An antibody on the helical surface of an LprI family protein

The surface covered here is a run of helices in a lysozyme inhibitor LprI family protein from Verrucomicrobiaceae, perhaps one domain of it. It mixes greasy side chains with many charged ones, arginines above all. The binder is an antibody Fv, a heavy and a light variable domain. Structures and outcomes alike are computed, with no laboratory result behind them, so whether any design truly binds is unknown.

Target sequence: MSIRPLFFSTLLLAGTIAPSSAQTQQEMNAEAVAAFTKADKELNEVYAKVLDVLDDEAKEKLKRSQRAWVLFRDSEADFRADAEARGGSMWPLVHEGIRASLTQERVKALKQYLIEDKEK

Starting antibody, heavy and light chains: VH: QVQLQESGPELVKPGASVKISCKASGYSISEYFISWVKQSNGKSLEWIGIIFEAGNFENYNQKFKGKATLTVDQASSTAYMQLNSLTSEDSAVYYCVRYDIVFWIIDYWGQGTTLTVSS VL: DIVLTQSPSSIYASLGERVTLTCKASQDYFIYINWFQQKPGKSPKTLIYRTEDLADGVPSRFSGGGSGQDYSLTISSLEFEDIGIYYCLQGGVSLFTFGGGTRLEIK

Predicted structure:
Amino acid sequence: MSIRPLFFSTLLLAGTIAPSSAQTQQEMNAEAVAAFTKADKELNEVYAKVLDVLDDEAKEKLKRSQRAWVLFRDSEADFRADAEARGGSMWPLVHEGIRASLTQERVKALKQYLIEDKEK
Amino acid sequence: QVQLQESGPELVKPGASVKISCKASGYSISEYFISWVKQSNGKSLEWIGIIFEAGNFENYNQKFKGKATLTVDQASSTAYMQLNSLTSEDSAVYYCVRYDIVFWIIDYWGQGTTLTVSS
Amino acid sequence: DIVLTQSPSSIYASLGERVTLTCKASQDYFIYINWFQQKPGKSPKTLIYRTEDLADGVPSRFSGGGSGQDYSLTISSLEFEDIGIYYCLQGGVSLFTFGGGTRLEIK
């Protein structure tokens, strides 16, 4: 039985590249891959910076959290892409769009640990 | 330092089962993924499955479902792979490996366990 | 079903030569490629992860690259200790796929 993404419709495309003109499916898939690649690279950079400012106990907690988070991100993308497009030409677009969106939100969350407190 | 130490060579008869162990030291075994790899004829590599104890997660290559069962015992810091209904095609070297999903890397390899299934 | 194709099965090269090994992937969505080396009688050793990142302790003469379906490992100047079999690997928690390997020899 195919699971329909009752709560995924608007979330799936949040933060993805919208077509600016008529594009092939291959071109849209490649743009989604590029978006995820960029987000993943930024995540790796931010993660390393956050580790550098944490004490040893917090480092281990973040490492544990990040391993669980990466598992979640990729499993969620697998599930949602299958629900929308299993076996279809749109599967890479949906999958990479979800990974990019989740990764961008994680980058934003981790960057909060790099913000200096200028008011106190 | 992280180390994965596998159990020694096994010689078994067709139809039997075997349980290969992989003792982890230098880290908490439940906190990282452990994967198992089969190497046939000193060359051909196949993924068997992966287990992440802390996340209550395991996944198998479809070819090995029903053949292999992966477990982790945190108290002894040891991962296990049980292989059932052995045939001569199961003769190979088996590696346990640590996989760091954050970096998408197999960062440590066990030394390998040679399994020989002989009638 | 993801397939990684490494060909040819053997490469013969001279000391100091630039050597490029190739790995072709069957799928067109994003993957990371690992490269690892196996010397005779030894366990494999990871050289490259995430397609282009050098693993700890690996000499800088090794580099990785590629995207889409075409990936490569380059040795900028071949040394005697580089003899062995090189494998590419695509992996995650859903499926790991290995290439068939390329044997590198000094001629």
């Amino acid at each position: 039985m195919s699971i329909r993404p009752l709560f995924f419709s608007t979330l799936l495309l949040a933060g993805t590249i919208a077509p600016s003109s008529a594009q092939t499916q291959q071109e849209m898939n490649a743009e989604a891959v590029a978006a995820f690649t960029k987000a993943d690279k930024e995540l790796n950079e931010v993660y390393a910076k956050v580790l550098d400012v944490l004490d040893d106990e917090a480092k281990e907690k973040l490492k544990r959290s990040q391993r669980a988070w990466v598992l979640f991100r990729d499993s969620e993308a697998d599930f949602r892409a299958d629900a929308e497009a299993r076996g279809g030409s749109m599967w890479p677009l949906v999958h990479e769009g979800i990974r990019a969106s989740l990764t961008q939100e994680r980058v934003k969350a981790l960057k909060q640990y790099l913000i200096e407190d200028k008011e106190k | 330092q992280v180390q994965l130490q596998e159990s020694g060579p096994e010689l078994v008869k067709p139809g039997a089962s075997v349980k290969i162990s992989c003792k982890a030291s230098g880290y908490s075994i439940s906190e990282y993924f452990i994967s198992w790899v089969k190497q046939s004829n000193g060359k051909s590599l196949e993924w068997i499955g992966i287990i992440f104890e802390a996340g209550n997660f395991e996944n198998y290559n479809q070819k090995f479902k029903g053949k292999a069962t992966l477990t982790v015992d945190q108290a002894s810091s040891t991962a296990y792979m049980q292989l059932n209904s052995l045939t001569s095609e199961d003769s190979a070297v088996y590696y346990c490996v640590r996989y760091d999903i954050v970096f998408w890397i197999i960062d440590y390899w066990g030394q390998g366990t040679t399994l020989t299934v002989s009638s | 079903d993801i397939v990684l194709t490494q060909s040819p099965s053997s490469i013969y090269a001279s000391l100091g030569e630039r050597v490029t090994l190739t790995c072709k992937a069957s799928q067109d969505y994003f993957i990371y490629i690992n490269w690892f080396q196996q010397k005779p009688g030894k366990s494999p050793k990871t050289l490259i992860y995430r397609t282009e990142d050098l693993a700890d302790g690996v000499p800088s003469r090794f580099s990785g690259g590629g995207s889409g379906q075409d990936y490569s490992l380059t040795i900028s100047s071949l040394e005697f200790e580089d003899i062995g079999i090189y494998y590419c690997l695509q992996g995650g928690v859903s499926l790991f796929t290995f290439g068939g390997g390329t044997r590198l020899e000094i001629k």

Antibody residues carry the prefix H: or L:, target residues carry none, and numbering is sequential along each chain. In the starting model, the first heavy-chain loop, CDR-H1, sets H:Glu31 against Arg64 and Arg67, H:Tyr32 against Arg67 and H:Phe33 on Leu71. H:Phe52 and H:Phe57 of CDR-H2 also rest on Leu71. In CDR-H3, H:Ile101 covers Arg67, Val70 and Leu71, while H:Val102 lies on Tyr47, Gln66 and Arg67. The light chain places L:Tyr29 on Trp91 and Pro92, L:Phe30 on Val33, Phe36 and Thr37, and L:Tyr32 on Asp40. L:Arg50 hydrogen-bonds to Asn44, L:Ser94 hydrogen-bonds to Asp78, and L:Val93 touches Leu71. Each design below makes two swaps at once in the current lead, the best design so far by prediction, so the effect of either swap alone stays uncertain.

The first design is H:F33W + L:S94L. It is predicted to diminish binding greatly, and the starting antibody remains the current lead. H:Phe33, in CDR-H1, packs against Leu71, and L:Ser94, in CDR-L3, hydrogen-bonds to Asp78. The model finds no reliable placement for the variant, so its new contacts cannot be read. One likely factor is that leucine's side chain cannot replace serine's hydrogen bond to Asp78.

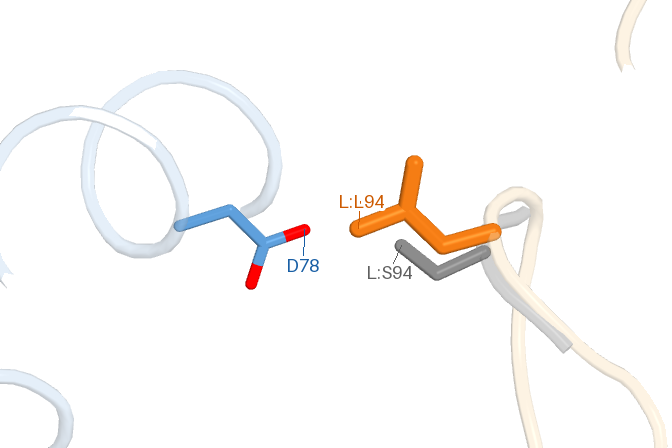
L:S94L near Asp78, laid onto the earlier design's pose, with the old side chain gray, the new one orange and the target blue. In every panel, a dashed line is a polar contact in that particular model; the description keeps to bonds found in a majority of the models.

Next comes H:I101D + H:V102L, both in CDR-H3. Predicted affinity falls sharply, and the current lead is unchanged. H:Ile101 had covered Val70, Leu71 and part of Arg67, with H:Val102 beside it on Tyr47, Gln66 and Arg67. Again the modelled pose is too uncertain to give contacts. Aspartate probably suits this spot poorly because it brings a charge to the nonpolar Val70 and Leu71.

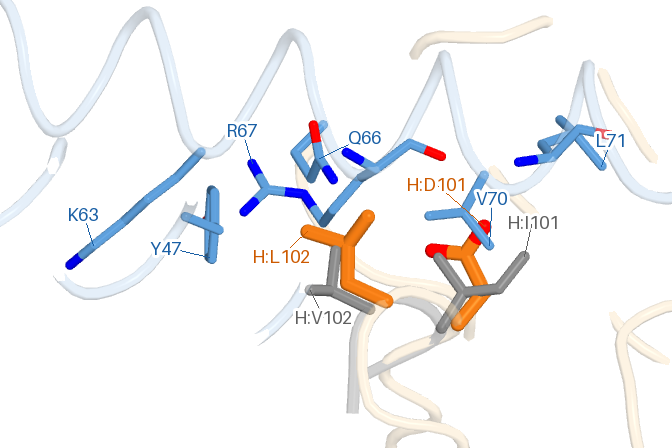
H:I101D + H:V102L, laid onto the earlier design's pose, near Tyr47, Lys63, Gln66, Arg67, Val70 and Leu71.

The design H:F52I + H:V102I follows. Its predicted effect is strongly negative, so neither swap is kept. H:Phe52, in CDR-H2, had rested on Leu71, and H:Val102 on Tyr47, Gln66 and Arg67. No dependable placement emerges for the new side chains. Isoleucine, like the leucine tried before it, is larger than valine, which may be too much for position H:102, though the loss of the aromatic ring at H:52 cannot be separated from it.

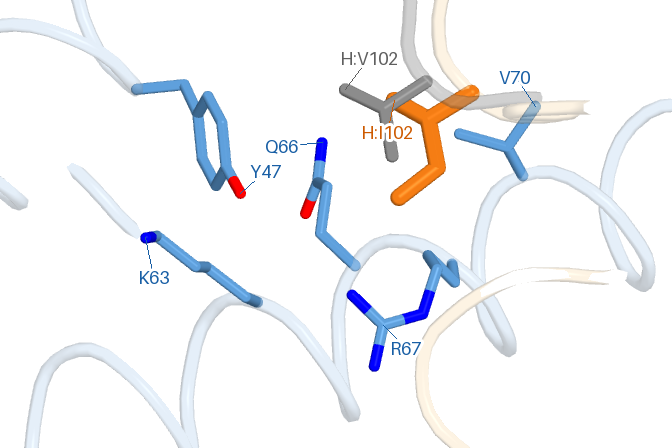
H:V102I, laid onto the earlier design's pose, near Tyr47, Lys63, Gln66, Arg67 and Val70.

In H:W104R + L:F30G, one swap is in CDR-H3 and the other in CDR-L1. The pair is predicted to diminish binding, and the lead stands. H:Trp104 had only grazed Arg73, Asp74 and Arg99. Its arginine replacement forms a salt bridge with Asp40 but sits near Arg73 and Arg99, which share its positive charge. L:Phe30 had packed on Val33, Phe36 and Thr37, whereas L:Gly30 merely brushes Val33 and Arg99. The contacts of L:Tyr29 with Trp91 and L:Val93 with Leu71 also disappear. Glycine has no side chain to fill the space, a plausible part of the loss.

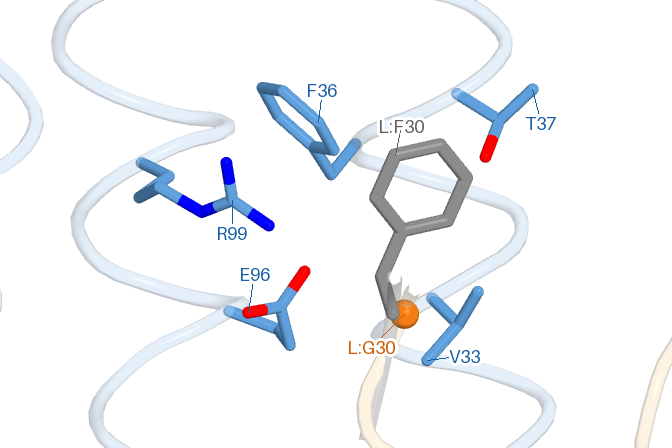
L:F30G near Val33, Phe36, Thr37, Glu96 and Arg99.

H:Y32R + L:Y32I changes a tyrosine in the first loop of each chain. Predicted affinity falls by a large margin, and both tyrosines stay in the lead. H:Tyr32 had packed on Arg67 and hydrogen-bonded to it, and L:Tyr32 had done the same with Asp40. The variant has no trustworthy modelled pose. An arginine facing Arg67 would set two positive charges together, which may be one reason for the drop.

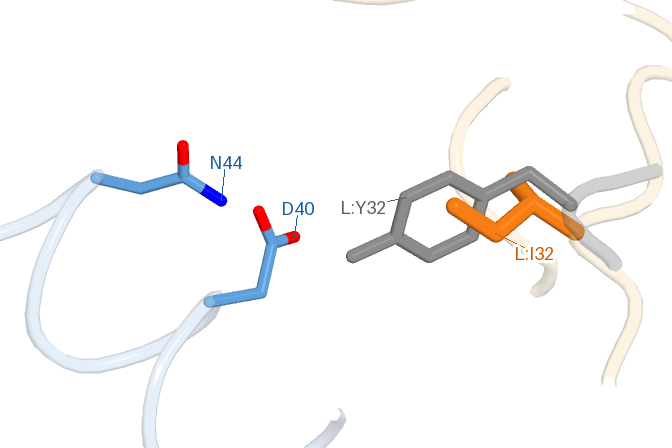
L:Y32I near Asp40 and Asn44, laid onto the earlier design's pose.

With H:F33M + L:F30D, the predicted effect is negative and large, and the lead is retained. H:Phe33 had packed on Leu71, and L:Phe30 on Val33, Phe36 and Thr37. Here too the model cannot settle the new interface. Aspartate's negative charge is likely a poor match for the largely nonpolar surroundings of L:30. At H:33, methionine and the earlier tryptophan both appear in designs with large predicted losses, but neither was examined alone.

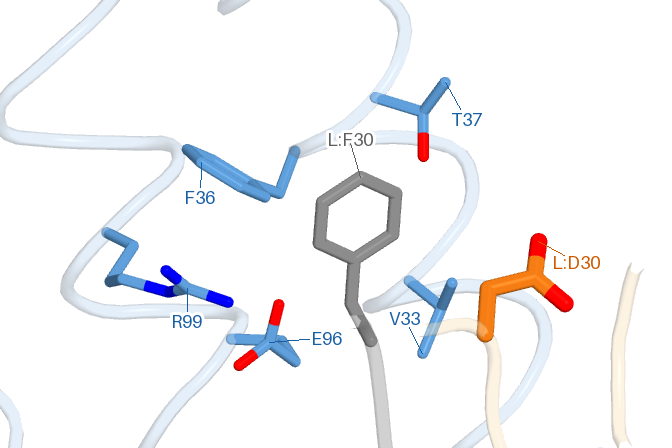
L:F30D near Val33, Phe36, Thr37, Glu96 and Arg99, laid onto the earlier design's pose.

The pair H:F52Y + H:F103Y puts tyrosine in place of phenylalanine in CDR-H2 and CDR-H3. It is predicted to boost binding, and both swaps are carried forward in a new current lead. Yet the listed contacts hardly move: H:52 still packs on Leu71, and H:103 still only skims Tyr47. Tyrosine keeps the aromatic ring and adds a polar hydroxyl, but the contacts do not show why the prediction improves.

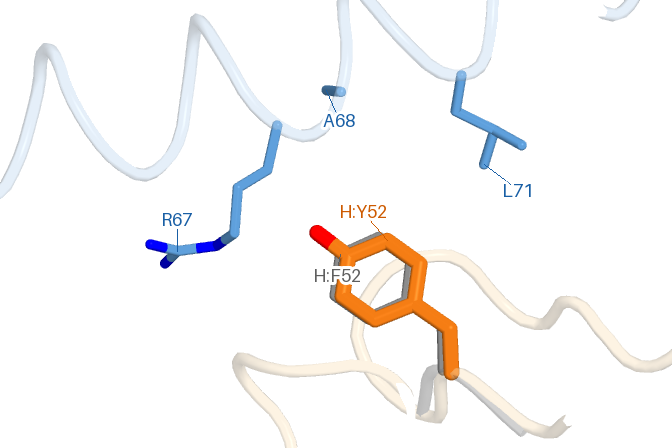
H:F52Y near Arg67, Ala68 and Leu71.

From this lead, H:F57L + H:Y103L is made in the same two loops. Predicted affinity falls, so H:Phe57 and H:Tyr103 remain. H:Phe57 had packed on Leu71, which H:Leu57 only lightly meets. H:Tyr103 had made slight contact with Tyr47, and H:Leu103 holds no steady contact at all. The antibody also shifts on the target, and L:Asp28 and L:Tyr29 lose their packing on Pro92, with L:Tyr29 leaving Trp91 as well. Losing two aromatic rings may explain part of this.

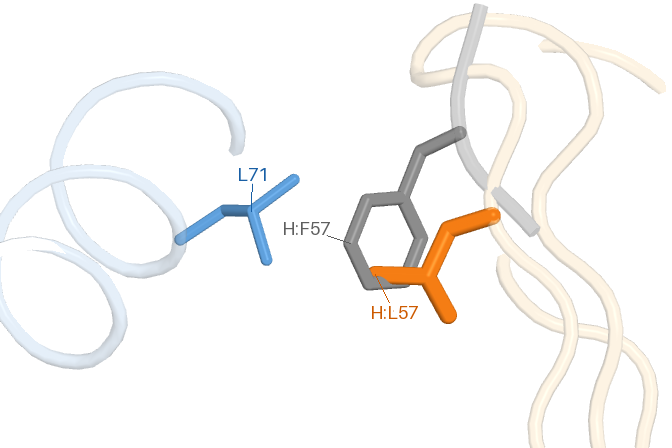
H:F57L near Leu71.

H:E31D + L:Y29V shortens an acid in CDR-H1 and trims a tyrosine in CDR-L1. The design is predicted to diminish binding, and the lead is unaltered. H:Glu31 had packed on Arg64, formed salt bridges with Arg64 and Arg67, and hydrogen-bonded to Arg67 through its backbone. H:Asp31 keeps the backbone bond and the Arg64 salt bridge only. L:Tyr29 had covered Trp91, Pro92 and Glu96, but L:Val29 makes no lasting contact. Packing by L:Asp28, L:Phe30 and L:Val93 thins too. Both new side chains are smaller, which probably leaves less surface covered.

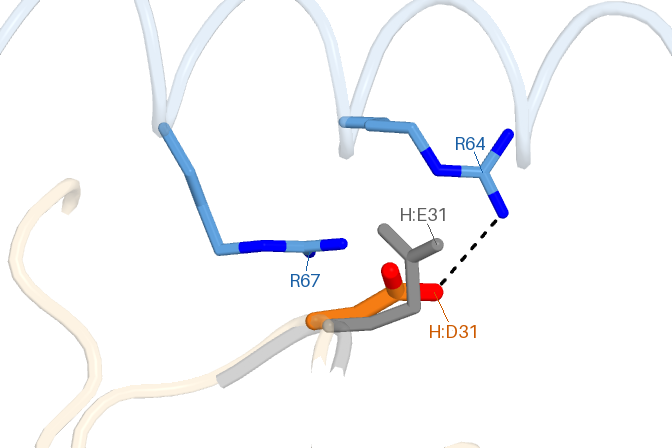
H:E31D near Arg64 and Arg67.

In H:G55L + L:F30L, a CDR-H2 glycine and a CDR-L1 phenylalanine both become leucine. The predicted effect is positive and large, and both leucines join the current lead. H:Gly55 had no steady contact, while H:Leu55 packs on Ala68. L:Phe30 had packed on Val33, Phe36 and Thr37, with a backbone hydrogen bond to Arg99, yet L:Leu30 just touches Val33. Elsewhere, H:Tyr103 now packs on Asn44 and Tyr47 and H:Trp104 on Phe36, though L:Asp28 and L:Tyr29 lose some contacts. The new nonpolar contact at H:55 may help, but the gain belongs to the pair.

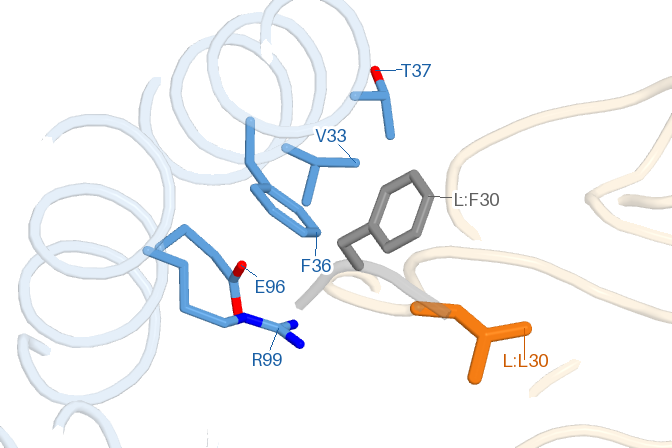
L:F30L near Val33, Phe36, Thr37, Glu96 and Arg99.

L:L30F + L:Y32F restores phenylalanine at L:30 and removes a hydroxyl at L:32. Predicted affinity drops heavily, leaving the lead with L:Leu30 and L:Tyr32. L:Phe30 has no steady contact in this pose. L:Tyr32 had packed on Thr37 and Asp40 and hydrogen-bonded to Asp40, while L:Phe32 only brushes Asp40. The pose shifts, and L:Asp28 gives up its contacts with Gln26 and Asn29. Phenylalanine lacks the hydroxyl needed for the lost bond to Asp40, a probable contributor.

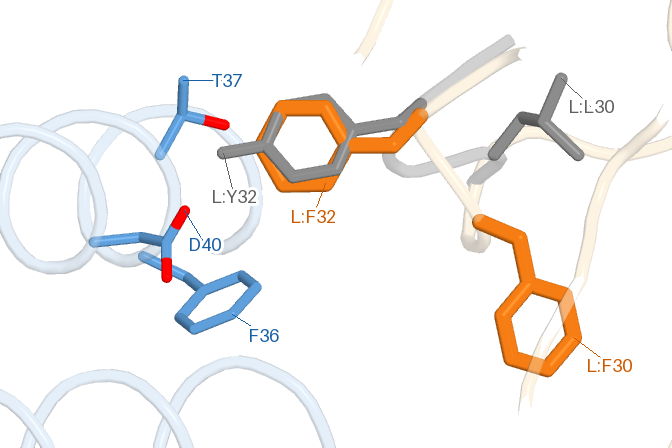
L:L30F + L:Y32F near Phe36, Thr37 and Asp40.

The design H:Y52F + L:I31F returns H:52 to phenylalanine and enlarges a CDR-L1 side chain. It is predicted to diminish binding by a wide margin, so H:Tyr52 and L:Ile31 stay. H:Tyr52 had packed on Leu71, which H:Phe52 scarcely reaches. L:Ile31 had packed on Val33, Phe36 and Glu96, while L:Phe31 exchanges Phe36 for Arg99. L:Val93 even gains packing on Leu71. These modest changes do not account for so large a predicted fall.

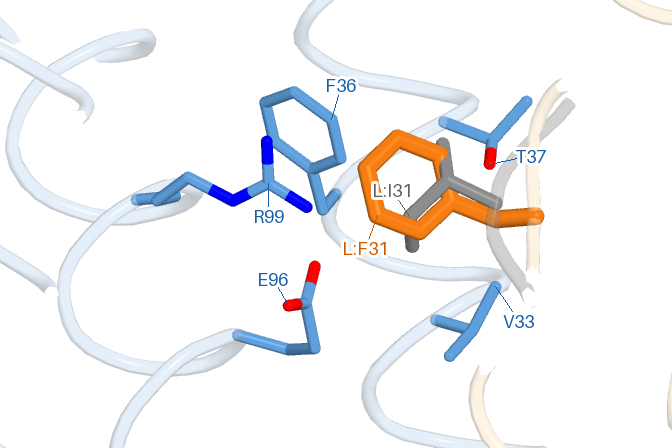
L:I31F near Val33, Phe36, Thr37, Glu96 and Arg99.

Two heavy-chain positions change in H:E31D + H:W104R. The predicted effect is negative, and the lead keeps H:Glu31 and H:Trp104. H:Glu31 had bridged Arg64 and Arg67. H:Asp31 loses both salt bridges and lies near the like-charged Glu60, though its backbone hydrogen bond to Arg67 persists. H:Trp104 had packed on Phe36, whereas H:Arg104 pairs with Asp74 and again sits close to Arg73 and Arg99. The crowding of like charges plausibly weighs against this design.

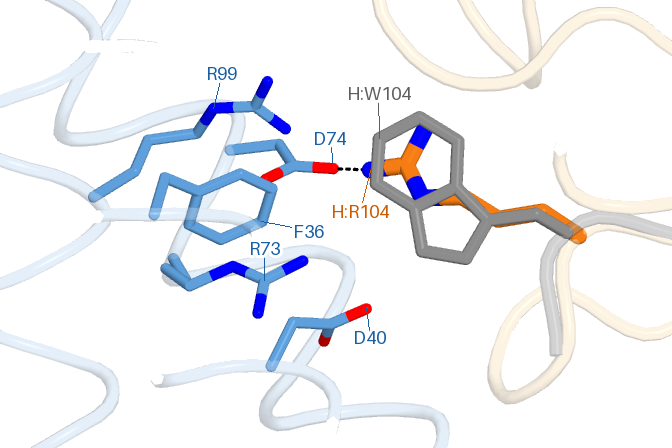
H:W104R near Phe36, Asp40, Arg73, Asp74 and Arg99.

H:A54E + H:D100E places glutamate in CDR-H2 and CDR-H3. It is predicted to boost binding, and both glutamates enter the new current lead. H:Ala54 and H:Asp100 had no steady target contact. Now H:Glu54 forms a salt bridge with Arg64, and H:Glu100 both packs on Arg67 and pairs with its charge. In exchange, H:Glu31 loses its salt bridge with Arg64 and comes near Glu60. Opposite charges meeting at the two arginines are a reasonable explanation for the predicted gain.

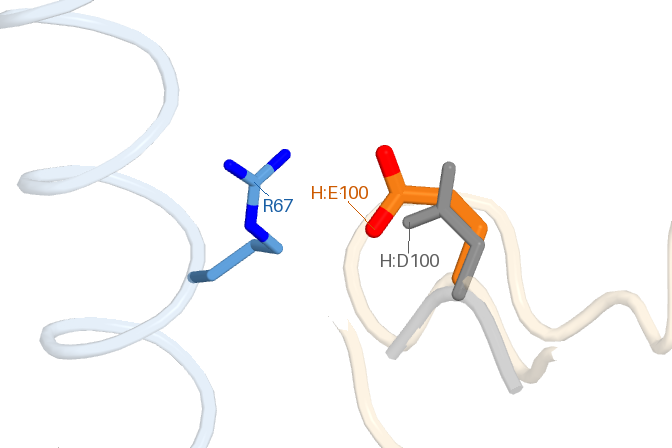
H:D100E near Arg67.

With H:Y52W + L:I31E, predicted affinity falls, and the lead is left as it was. H:Tyr52 had made only light contact with Arg64, Arg67, Ala68 and Leu71. H:Trp52 packs on the last three, and H:Tyr32 gains a hydrogen bond to Arg67, but H:Leu55 loses Ala68. L:Ile31 had packed on Val33, Phe36 and Glu96. L:Glu31 keeps Phe36 and Glu96 and forms a salt bridge with Arg99, but gives up Val33. Its negative charge beside Glu96 may offset what the salt bridge offers.

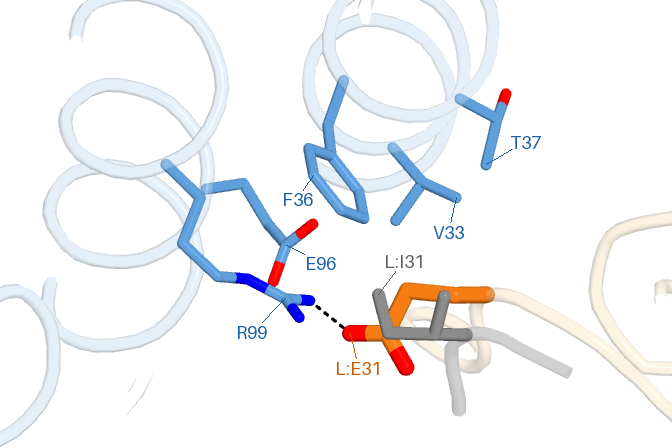
L:I31E near Val33, Phe36, Thr37, Glu96 and Arg99.

H:E31D + H:Y52H changes CDR-H1 and CDR-H2 together. The pair is predicted to diminish binding, and neither swap is adopted. H:Glu31 had lain near Glu60 with its backbone bonded to Arg67. H:Asp31 keeps that bond and adds packing and a salt bridge with Arg64. H:His52 loses the light contacts of H:Tyr52. Yet H:Tyr32 gains a hydrogen bond to Arg67, H:Leu55 packs on Leu71, and L:Glu52 pairs with Lys41. On balance, the contacts do not explain the predicted decline.

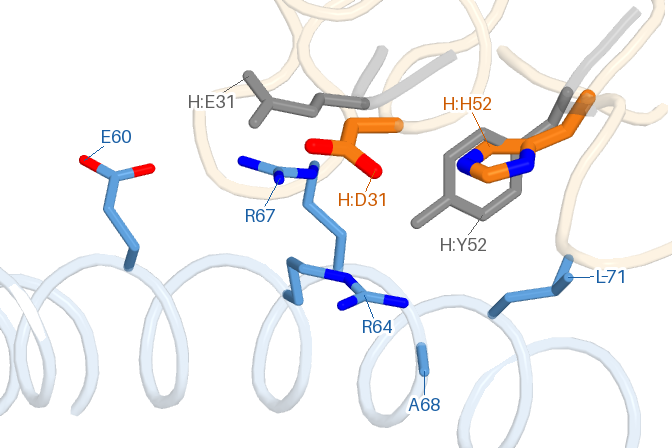
H:E31D + H:Y52H near Glu60, Arg64, Arg67, Ala68 and Leu71.

The best design by prediction is therefore the lead that entered this last comparison. It carries H:F52Y, H:A54E, H:G55L, H:D100E, H:F103Y and L:F30L, and its predicted advantage over the starting antibody is large.

Best design, heavy and light chains: VH: QVQLQESGPELVKPGASVKISCKASGYSISEYFISWVKQSNGKSLEWIGIIYEELNFENYNQKFKGKATLTVDQASSTAYMQLNSLTSEDSAVYYCVRYEIVYWIIDYWGQGTTLTVSS VL: DIVLTQSPSSIYASLGERVTLTCKASQDYLIYINWFQQKPGKSPKTLIYRTEDLADGVPSRFSGGGSGQDYSLTISSLEFEDIGIYYCLQGGVSLFTFGGGTRLEIK

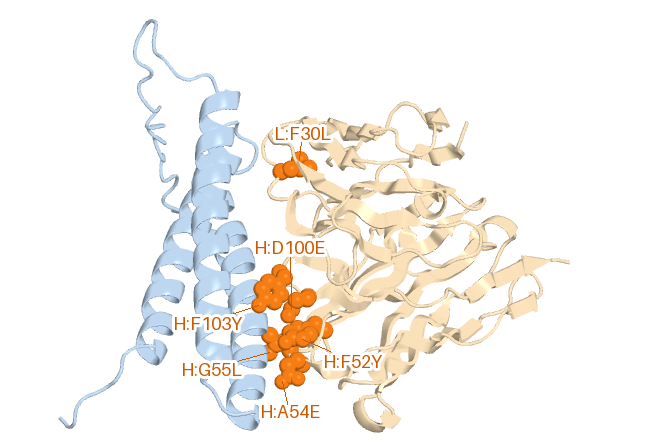
The whole final complex, with the target pale blue, the binder pale orange, and side chains that differ from the start as orange spheres.

The predictions favor a binder that meets this target's arginines with acids and its greasy patches with well-sized nonpolar groups. Around Arg64 and Arg67, glutamates at H:54 and H:100 are favored as a pair. Glutamate at H:31 is also preferred, since aspartate appears there only in designs predicted to be weaker, though always beside another swap. Tyrosine is the better-supported choice at H:32, where the arginine design fared poorly.

Near Leu71, aromatic side chains are favored at H:33, H:52 and H:57: phenylalanine at the first and last, tyrosine at H:52. Not every ring will do, as the designs with tryptophan at H:33 or H:52 and histidine at H:52 are all predicted to lose ground. Leucine at H:55 adds contact with Ala68. In CDR-H3, the predictions support isoleucine at H:101, compact valine at H:102, tyrosine at H:103 and tryptophan at H:104, with arginine best avoided at H:104, close to Arg73 and Arg99.

On the light chain, tyrosine is favored at L:29 for the Pro92 region and at L:32 for Asp40, where both replacements without a hydroxyl accompany large predicted losses. Isoleucine suits L:31 by Val33 and Phe36. At L:30, leucine belongs to a strongly improved pair, whereas glycine, aspartate and a return to phenylalanine all appear in weaker designs. Serine at L:94 is the cautious choice.

What to avoid, then, is charge set against nonpolar surface, positive charge near the arginines, and extra bulk at H:102. Added contacts alone are no guarantee, as some designs gain them and still rank lower. Because the swaps always came in pairs, each of these preferences is a lead for single-swap tests, not a settled rule.